Researcher: The target is a secreted effector protein from Arsenophonus: MSLSIGKNFFIREKISIGDIKEIQKNNSPIQLTLWEKIKDFFFSTGKEKAYSCIAKLNNALTELNSIEAKKHFLTLKDLASEEYKNHFLEYCYHDNYGEKIKVFELKDNRWETIIKFDYSSDENFFSYRILDVKITNL

The starting antibody Fv, numbered sequentially along each chain, is: VH: EVQLVQSGAEVKKPGASVKVSCKASGYTFTRHIIHWVRQAPGQGLEWMGRIIPRIGITNYAQKFQGRVTMTRDTSISTAYMELSRLRSDDTAVYYCARGSFSYWGQGTLVTVSS VL: QSVLTQPPSVSEAPRQRVTISCSGSSSLMGNAVVHWYQQLPGKAPKLLIYYSDDRAAGVSDRFSGSKSGTSASLAISGLQSEDEADYYCAALDTSTPAYVFGGGTKLTVL

Here is the predicted structure of the unmutated complex.
Amino acid sequence: MSLSIGKNFFIREKISIGDIKEIQKNNSPIQLTLWEKIKDFFFSTGKEKAYSCIAKLNNALTELNSIEAKKHFLTLKDLASEEYKNHFLEYCYHDNYGEKIKVFELKDNRWETIIKFDYSSDENFFSYRILDVKITNL
Amino acid sequence: EVQLVQSGAEVKKPGASVKVSCKASGYTFTRHIIHWVRQAPGQGLEWMGRIIPRIGITNYAQKFQGRVTMTRDTSISTAYMELSRLRSDDTAVYYCARGSFSYWGQGTLVTVSS
Amino acid sequence: QSVLTQPPSVSEAPRQRVTISCSGSSSLMGNAVVHWYQQLPGKAPKLLIYYSDDRAAGVSDRFSGSKSGTSASLAISGLQSEDEADYYCAALDTSTPAYVFGGGTKLTVL
């Protein structure tokens, strides 16, 4: 029970069930689909900010802005409860030309990748995937 | 210091084409999208399109599809916007801008008159 | 086809606070972030707020942004005569992709 946590009651007053449904009506299928897969990663106190952060991340990826994409990915991770932080992966590999590639990857509760983006360490190469929508060979 | 420096003002006749350049400096040109935005006299900002400089892929506003061509030369960190079949209502200041951040070119006035 | 709607003008006295609204359809604004630009007469636009609520470097904390649902707001407190300008919101429609600018709002400080 989370009733002993004042944050849960405080957040329920700030973000009612009606507020969540209204937010869902006004958002694109991609943002809503991502949210439905990861909403349980976040305490009630962080859900509104996490939902907004998904939009920021999607915008940064669409603009091919690796700096902002990394920023918003890490912000989303920081908002997640400790139990789910290991679903936010950051790692590197070397491609077929020896270039170091940085990778950021988010996995849902079933450990399926729902967001992934990668770029070279000098930021000259970029690709991303959100759900089944993929941009590669940038 | 990031700079976007555009080519000078142009006067064109209806039916002609114009090509505006935008030379970038102070950053790695291939890492950031270049947008083109125009502003007719006394009017608001109008997005024309964007180019991804590293690979040359473009997205154009529907209004300009078929009349606008955006290109770049990565060897000189320069983006280009060409607008064809000019009309008098194409008279505007044309801006290049980098992504959604604060860097805009100074603007290029293109005047289309008989 | 996407449209962002701003009031054509707003005015307020010096040292007071003004809010400029920016609204659009749920298909555009529901998944968007909003950027705000200031355009002084004869100048190129200048970024004030990006990603709805982040201030650009060098921008006074008198400027703030917020977004809720299909509406975004730019607030300017402690109004000064140098704040007289045109203000534009913009959003990126990530599905196309395409930028959409609002029609602009002329701010007068009386």

Modeller: Every structure, gain, loss and neutral result here is computed rather than measured.

Researcher: The first trial changes heavy R to N at position 31, heavy I to V at 33 and light H to N at 35. What's the effect on binding?

Modeller: Negative, by prediction, so the start remains the working design. Heavy R31 bonds to target D122's backbone and pairs with target E123, while heavy I33 packs against target E63 and light H35 grazes it. The variant cannot be placed reliably, leaving the cause open.

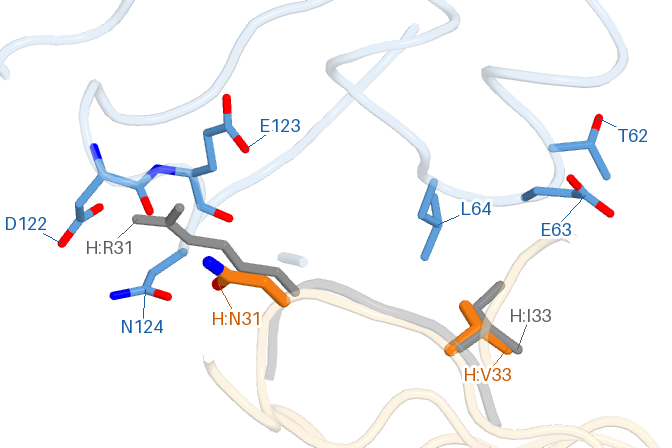
Heavy R to N at 31 and I to V at 33, old side chains gray and new orange, with target E63, D122 and E123 blue. These views use one predicted model apiece and draw its polar contacts as dashes; the text follows the consensus of the predictions, so the two can differ.

Researcher: Is light N to F at position 31 worth synthesizing for tighter binding?

Modeller: Likely yes: predicted binding improves, and it is kept. The asparagine touches target Q31 and hydrogen-bonds through its backbone to target N59. The phenylalanine loses that bond but lies against target P29, Q31 and L32, suggesting that this largely nonpolar patch suits a ring.

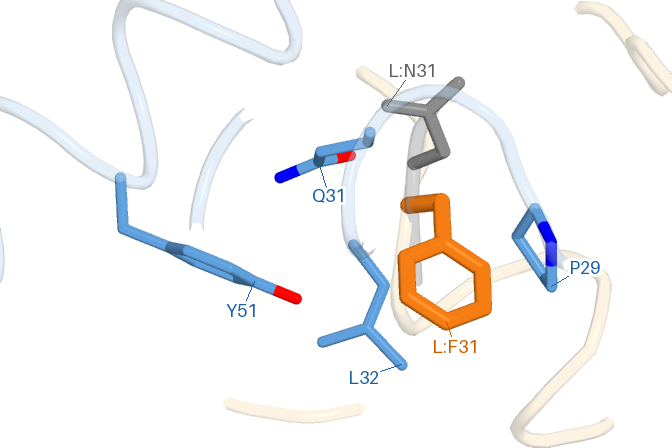
Light N to F at 31, with target P29, Q31 and L32.

Researcher: With heavy S to A at position 100 and light Y to F at 50, is the binder less sticky?

Modeller: No, about equally sticky in the model, and neither is kept. Both remove a hydroxyl. Heavy 100 loses its hydrogen bond to target E63, apparently a dispensable one, and light 50 still only brushes target E68.

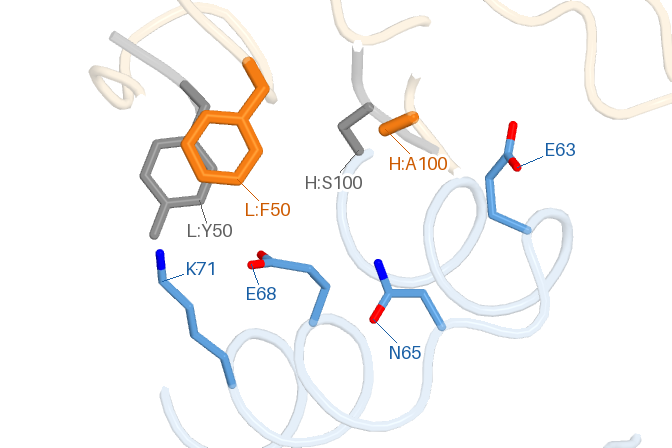
Heavy S to A at 100 and light Y to F at 50, with target E63 and E68.

Researcher: Do light V to E at position 33 and light S to R at 95 hurt binding?

Modeller: Yes, predicted binding suffers badly, and both are dropped. Light V33 nestles against target A55, K56 and N59, whereas light S95 has no stable contact. Burying a charge against that helix may be costly, but there is no dependable pose to confirm it.

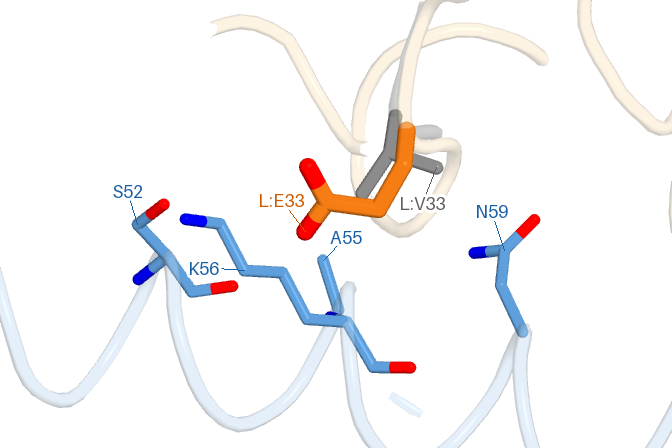
Light V to E at 33, with target A55, K56 and N59.

Researcher: Do heavy R to S at position 31 and light Y to K at 50 leave the target bound more firmly?

Modeller: Yes, far more firmly by prediction, and this becomes the working design. The pose shifts, and heavy 31 trades a hydrogen bond to target D122's backbone for one to E123's. Light K50 forms a salt bridge with target E68, which the tyrosine hardly reaches. Charge pairing plausibly helps, though neither substitution is tested alone.

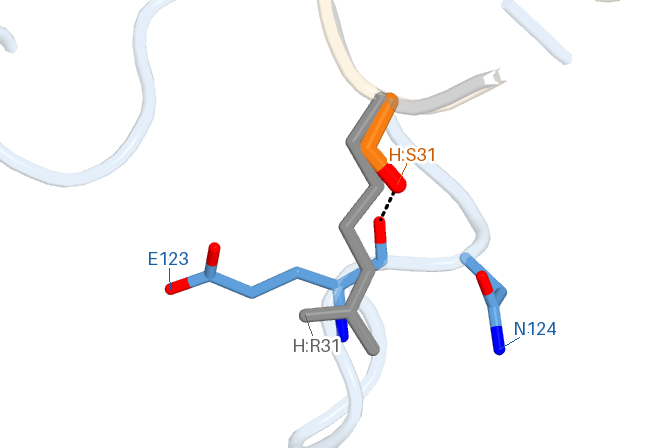
Heavy R to S at 31, with target E123 and N124.

Researcher: What's the verdict on light H to W at position 35 and light L to I at 92?

Modeller: Unfavorable: weaker predicted binding, so neither stays. The tryptophan meets target N59 more fully than the histidine, but light 92 loses target T62 while retaining N59 and E63. Either added bulk or altered branching could spoil the fit.

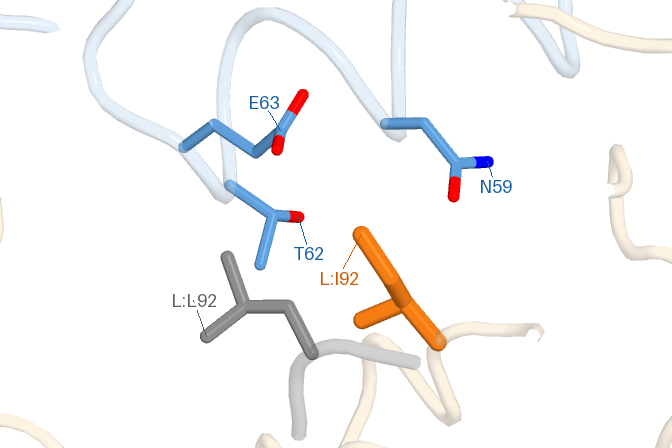
Light L to I at 92, with target N59, T62 and E63.

Researcher: What's the effect of light D to W at position 54 and light T to Y at 94?

Modeller: Strongly negative in the model, and both are discarded. Light 54 loses its salt bridge to target K71. In a different pose, light 94 leaves target N58 and T62 for N86, L89 and W111. The original arrangement may not accommodate these large rings.

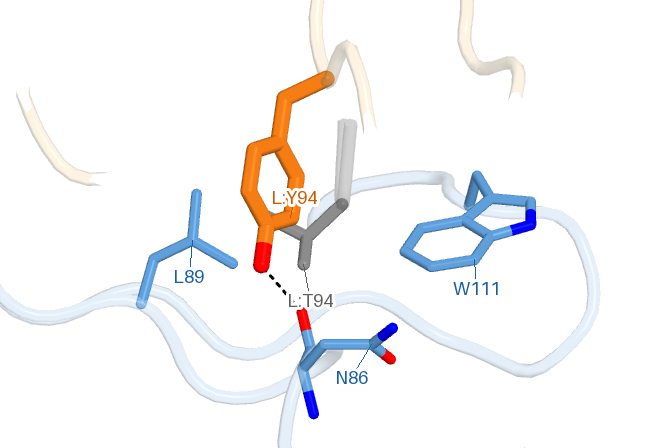
Light T to Y at 94, with target N86, L89 and W111.

Researcher: Is light H to D at position 35 with light S to E at 95 worth making?

Modeller: No, it is predicted to bind far worse, so the working design stands. Light H35 only skims target N59, and light S95 has no lasting partner. The variant has no trustworthy pose, so contacts don't explain the loss.

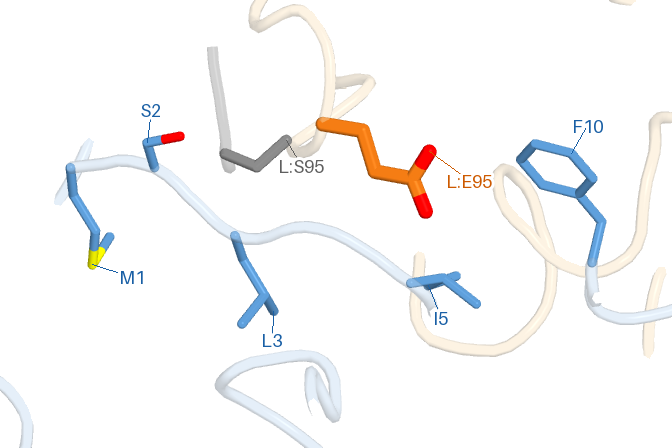
Light S to E at 95, with target M1, S2 and L3.

Researcher: With heavy R to N at position 54, I to N at 55 and S to D at 100, does the binder become less sticky?

Modeller: No, it is modelled as stickier, and all three carry forward. Heavy R54 and I55 rest against target L138. In a shifted pose, both asparagines instead hydrogen-bond to target N137's backbone, with heavy N54 retaining the bond to target N124 and heavy N55 adding one to target T136. Small amides seem suited to this exposed backbone, though their share of the gain is unknown. Heavy D100 merely grazes target N65.

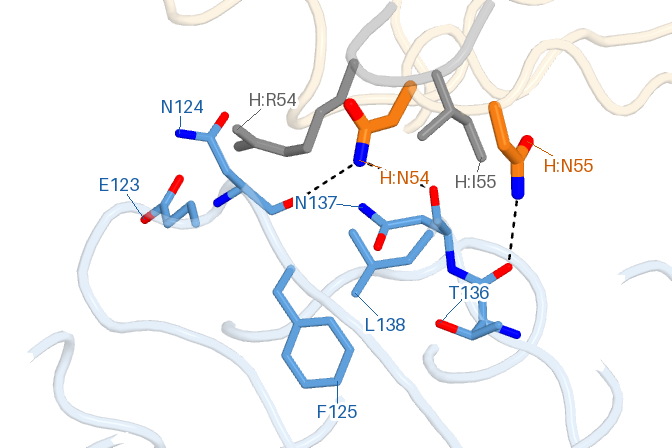
Heavy R to N at 54 and I to N at 55, with target N124, T136 and N137.

Researcher: Do heavy N to R at position 54, light K to Y at 50 and light D to E at 54 hurt?

Modeller: Yes, computed binding weakens, and none is retained. Heavy 54 loses its bonds to the target backbone, and light 50 its salt bridge to target E68. Light E54 pairs with target K56 as well as K71, apparently without making up the difference.

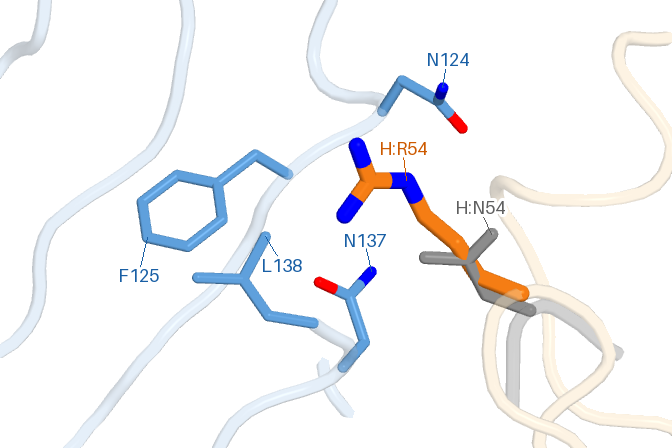
Heavy N to R at 54, with target N124, F125 and N137.

Researcher: Is the target held more firmly with heavy H to R at position 32 and heavy F to L at 101?

Modeller: Yes, by prediction, and both join the working design. Neither old residue has a steady target partner. Heavy R32 hydrogen-bonds to target N65 and forms a salt bridge with target E123, while heavy L101 just brushes target E63. Heavy D100 also gains bonds to target E63 and N65, although two hydrogen bonds disappear elsewhere. Arginine's reach and charge may help, but the pair is not separated.

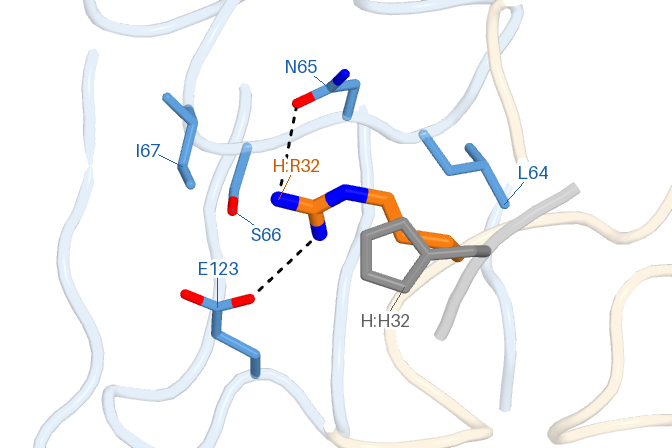
Heavy H to R at 32, with target N65 and E123.

Researcher: What's the verdict on heavy I to L at position 33?

Modeller: Indifferent: no real predicted change, so isoleucine stays. Both pack against target E63 and L64, suggesting that either hydrophobic shape fits.

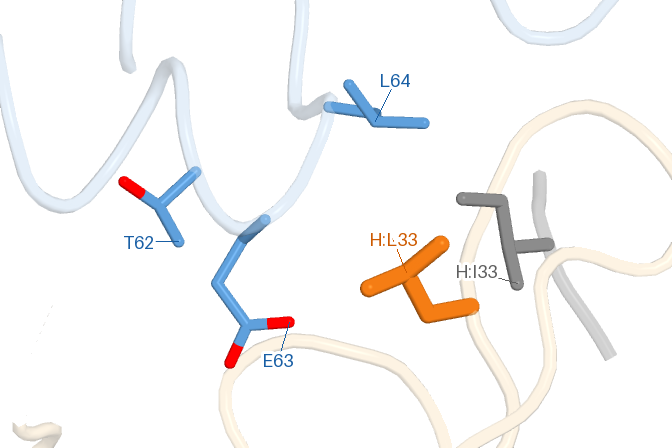
Heavy I to L at 33, with target E63 and L64.

Researcher: What's the effect of heavy S to R at position 31 and heavy N to I at 55?

Modeller: Negative, as modelled, so both are set aside. Heavy 31 touches target E123 either way, but neighboring heavy R32 loses target N65. Heavy I55 lies against target N137 and L138 without the asparagine's hydrogen bonds to T136 and N137. Either loss could matter.

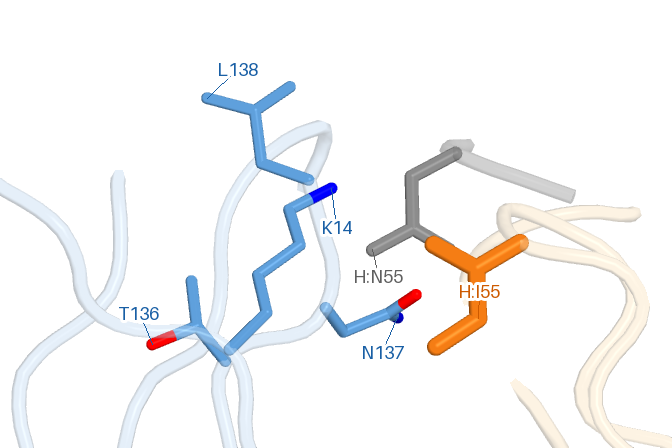
Heavy N to I at 55, with target T136, N137 and L138.

Researcher: Is heavy G to L at position 99, with light Y to A at 51 and light D to A at 53, worth synthesizing?

Modeller: No, expected binding is far weaker, and the working design is unchanged. Light Y51 spans target K56, N59, A60, E68 and H72, whereas alanine reaches only K56. Light 53 loses its salt bridge to that lysine, heavy 99 loses its faint contact with target E63, and the pose shifts. The lost packing and charge pairing probably contribute.

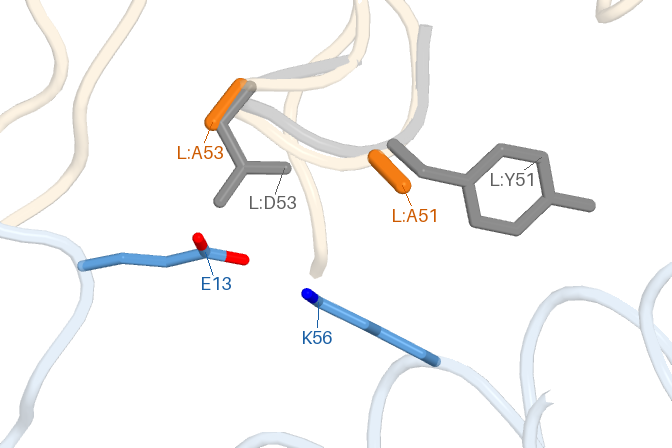
Light Y to A at 51 and D to A at 53, with target E13 and K56.

Researcher: Does light S to V at position 95 make the binder less sticky?

Modeller: No, predicted stickiness is about equal, and serine stays. Neither residue holds a contact with the target, which probably explains the tolerance.

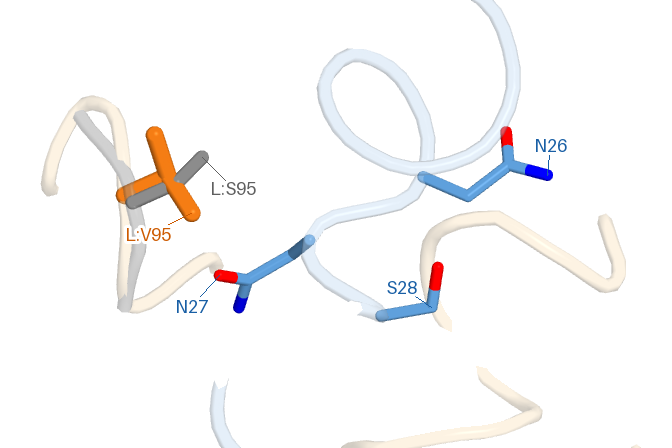
Light S to V at 95, with target N26, N27 and S28.

Researcher: Which design is best overall?

Modeller: The one carrying heavy S31, R32, N54, N55, D100 and L101 with light F31 and K50. It has a confidently modelled interface and is predicted to bind far better than the start: VH: EVQLVQSGAEVKKPGASVKVSCKASGYTFTSRIIHWVRQAPGQGLEWMGRIIPNNGITNYAQKFQGRVTMTRDTSISTAYMELSRLRSDDTAVYYCARGDLSYWGQGTLVTVSS VL: QSVLTQPPSVSEAPRQRVTISCSGSSSLMGFAVVHWYQQLPGKAPKLLIKYSDDRAAGVSDRFSGSKSGTSASLAISGLQSEDEADYYCAALDTSTPAYVFGGGTKLTVL

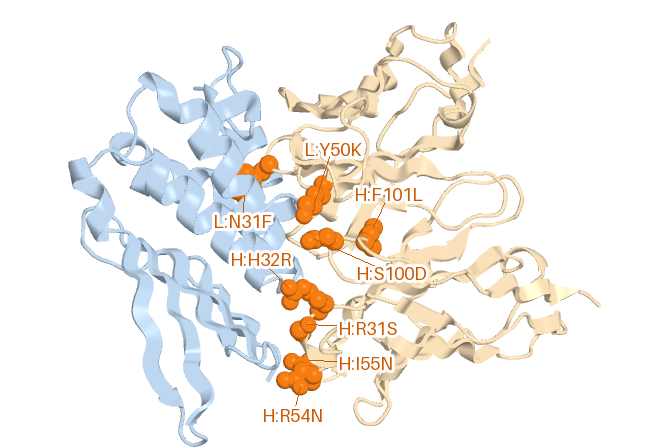
The final complex, target pale blue and binder pale orange, with side chains that differ from the start as orange spheres.

Researcher: What does this target want from a binder?

Modeller: The predictions favor aromatic rings at light 31, by target Q31, and light 51, across the target's helices, supported by light V33, L92 and T94. They favor complementary charges: light K50, D53 and D54 opposite target E68, K56 and K71, and heavy R32 opposite target E123. They also prefer serine at heavy 31, isoleucine or leucine at heavy 33, and asparagines at heavy 54 and 55 to bond with the target's backbone.

They disfavor variants with charge at light 33, large rings at light 54 and 94, alanines at light 51 and 53, or a replacement for light H35. Most of these preferences come from combined substitutions, so individual contributions remain uncertain.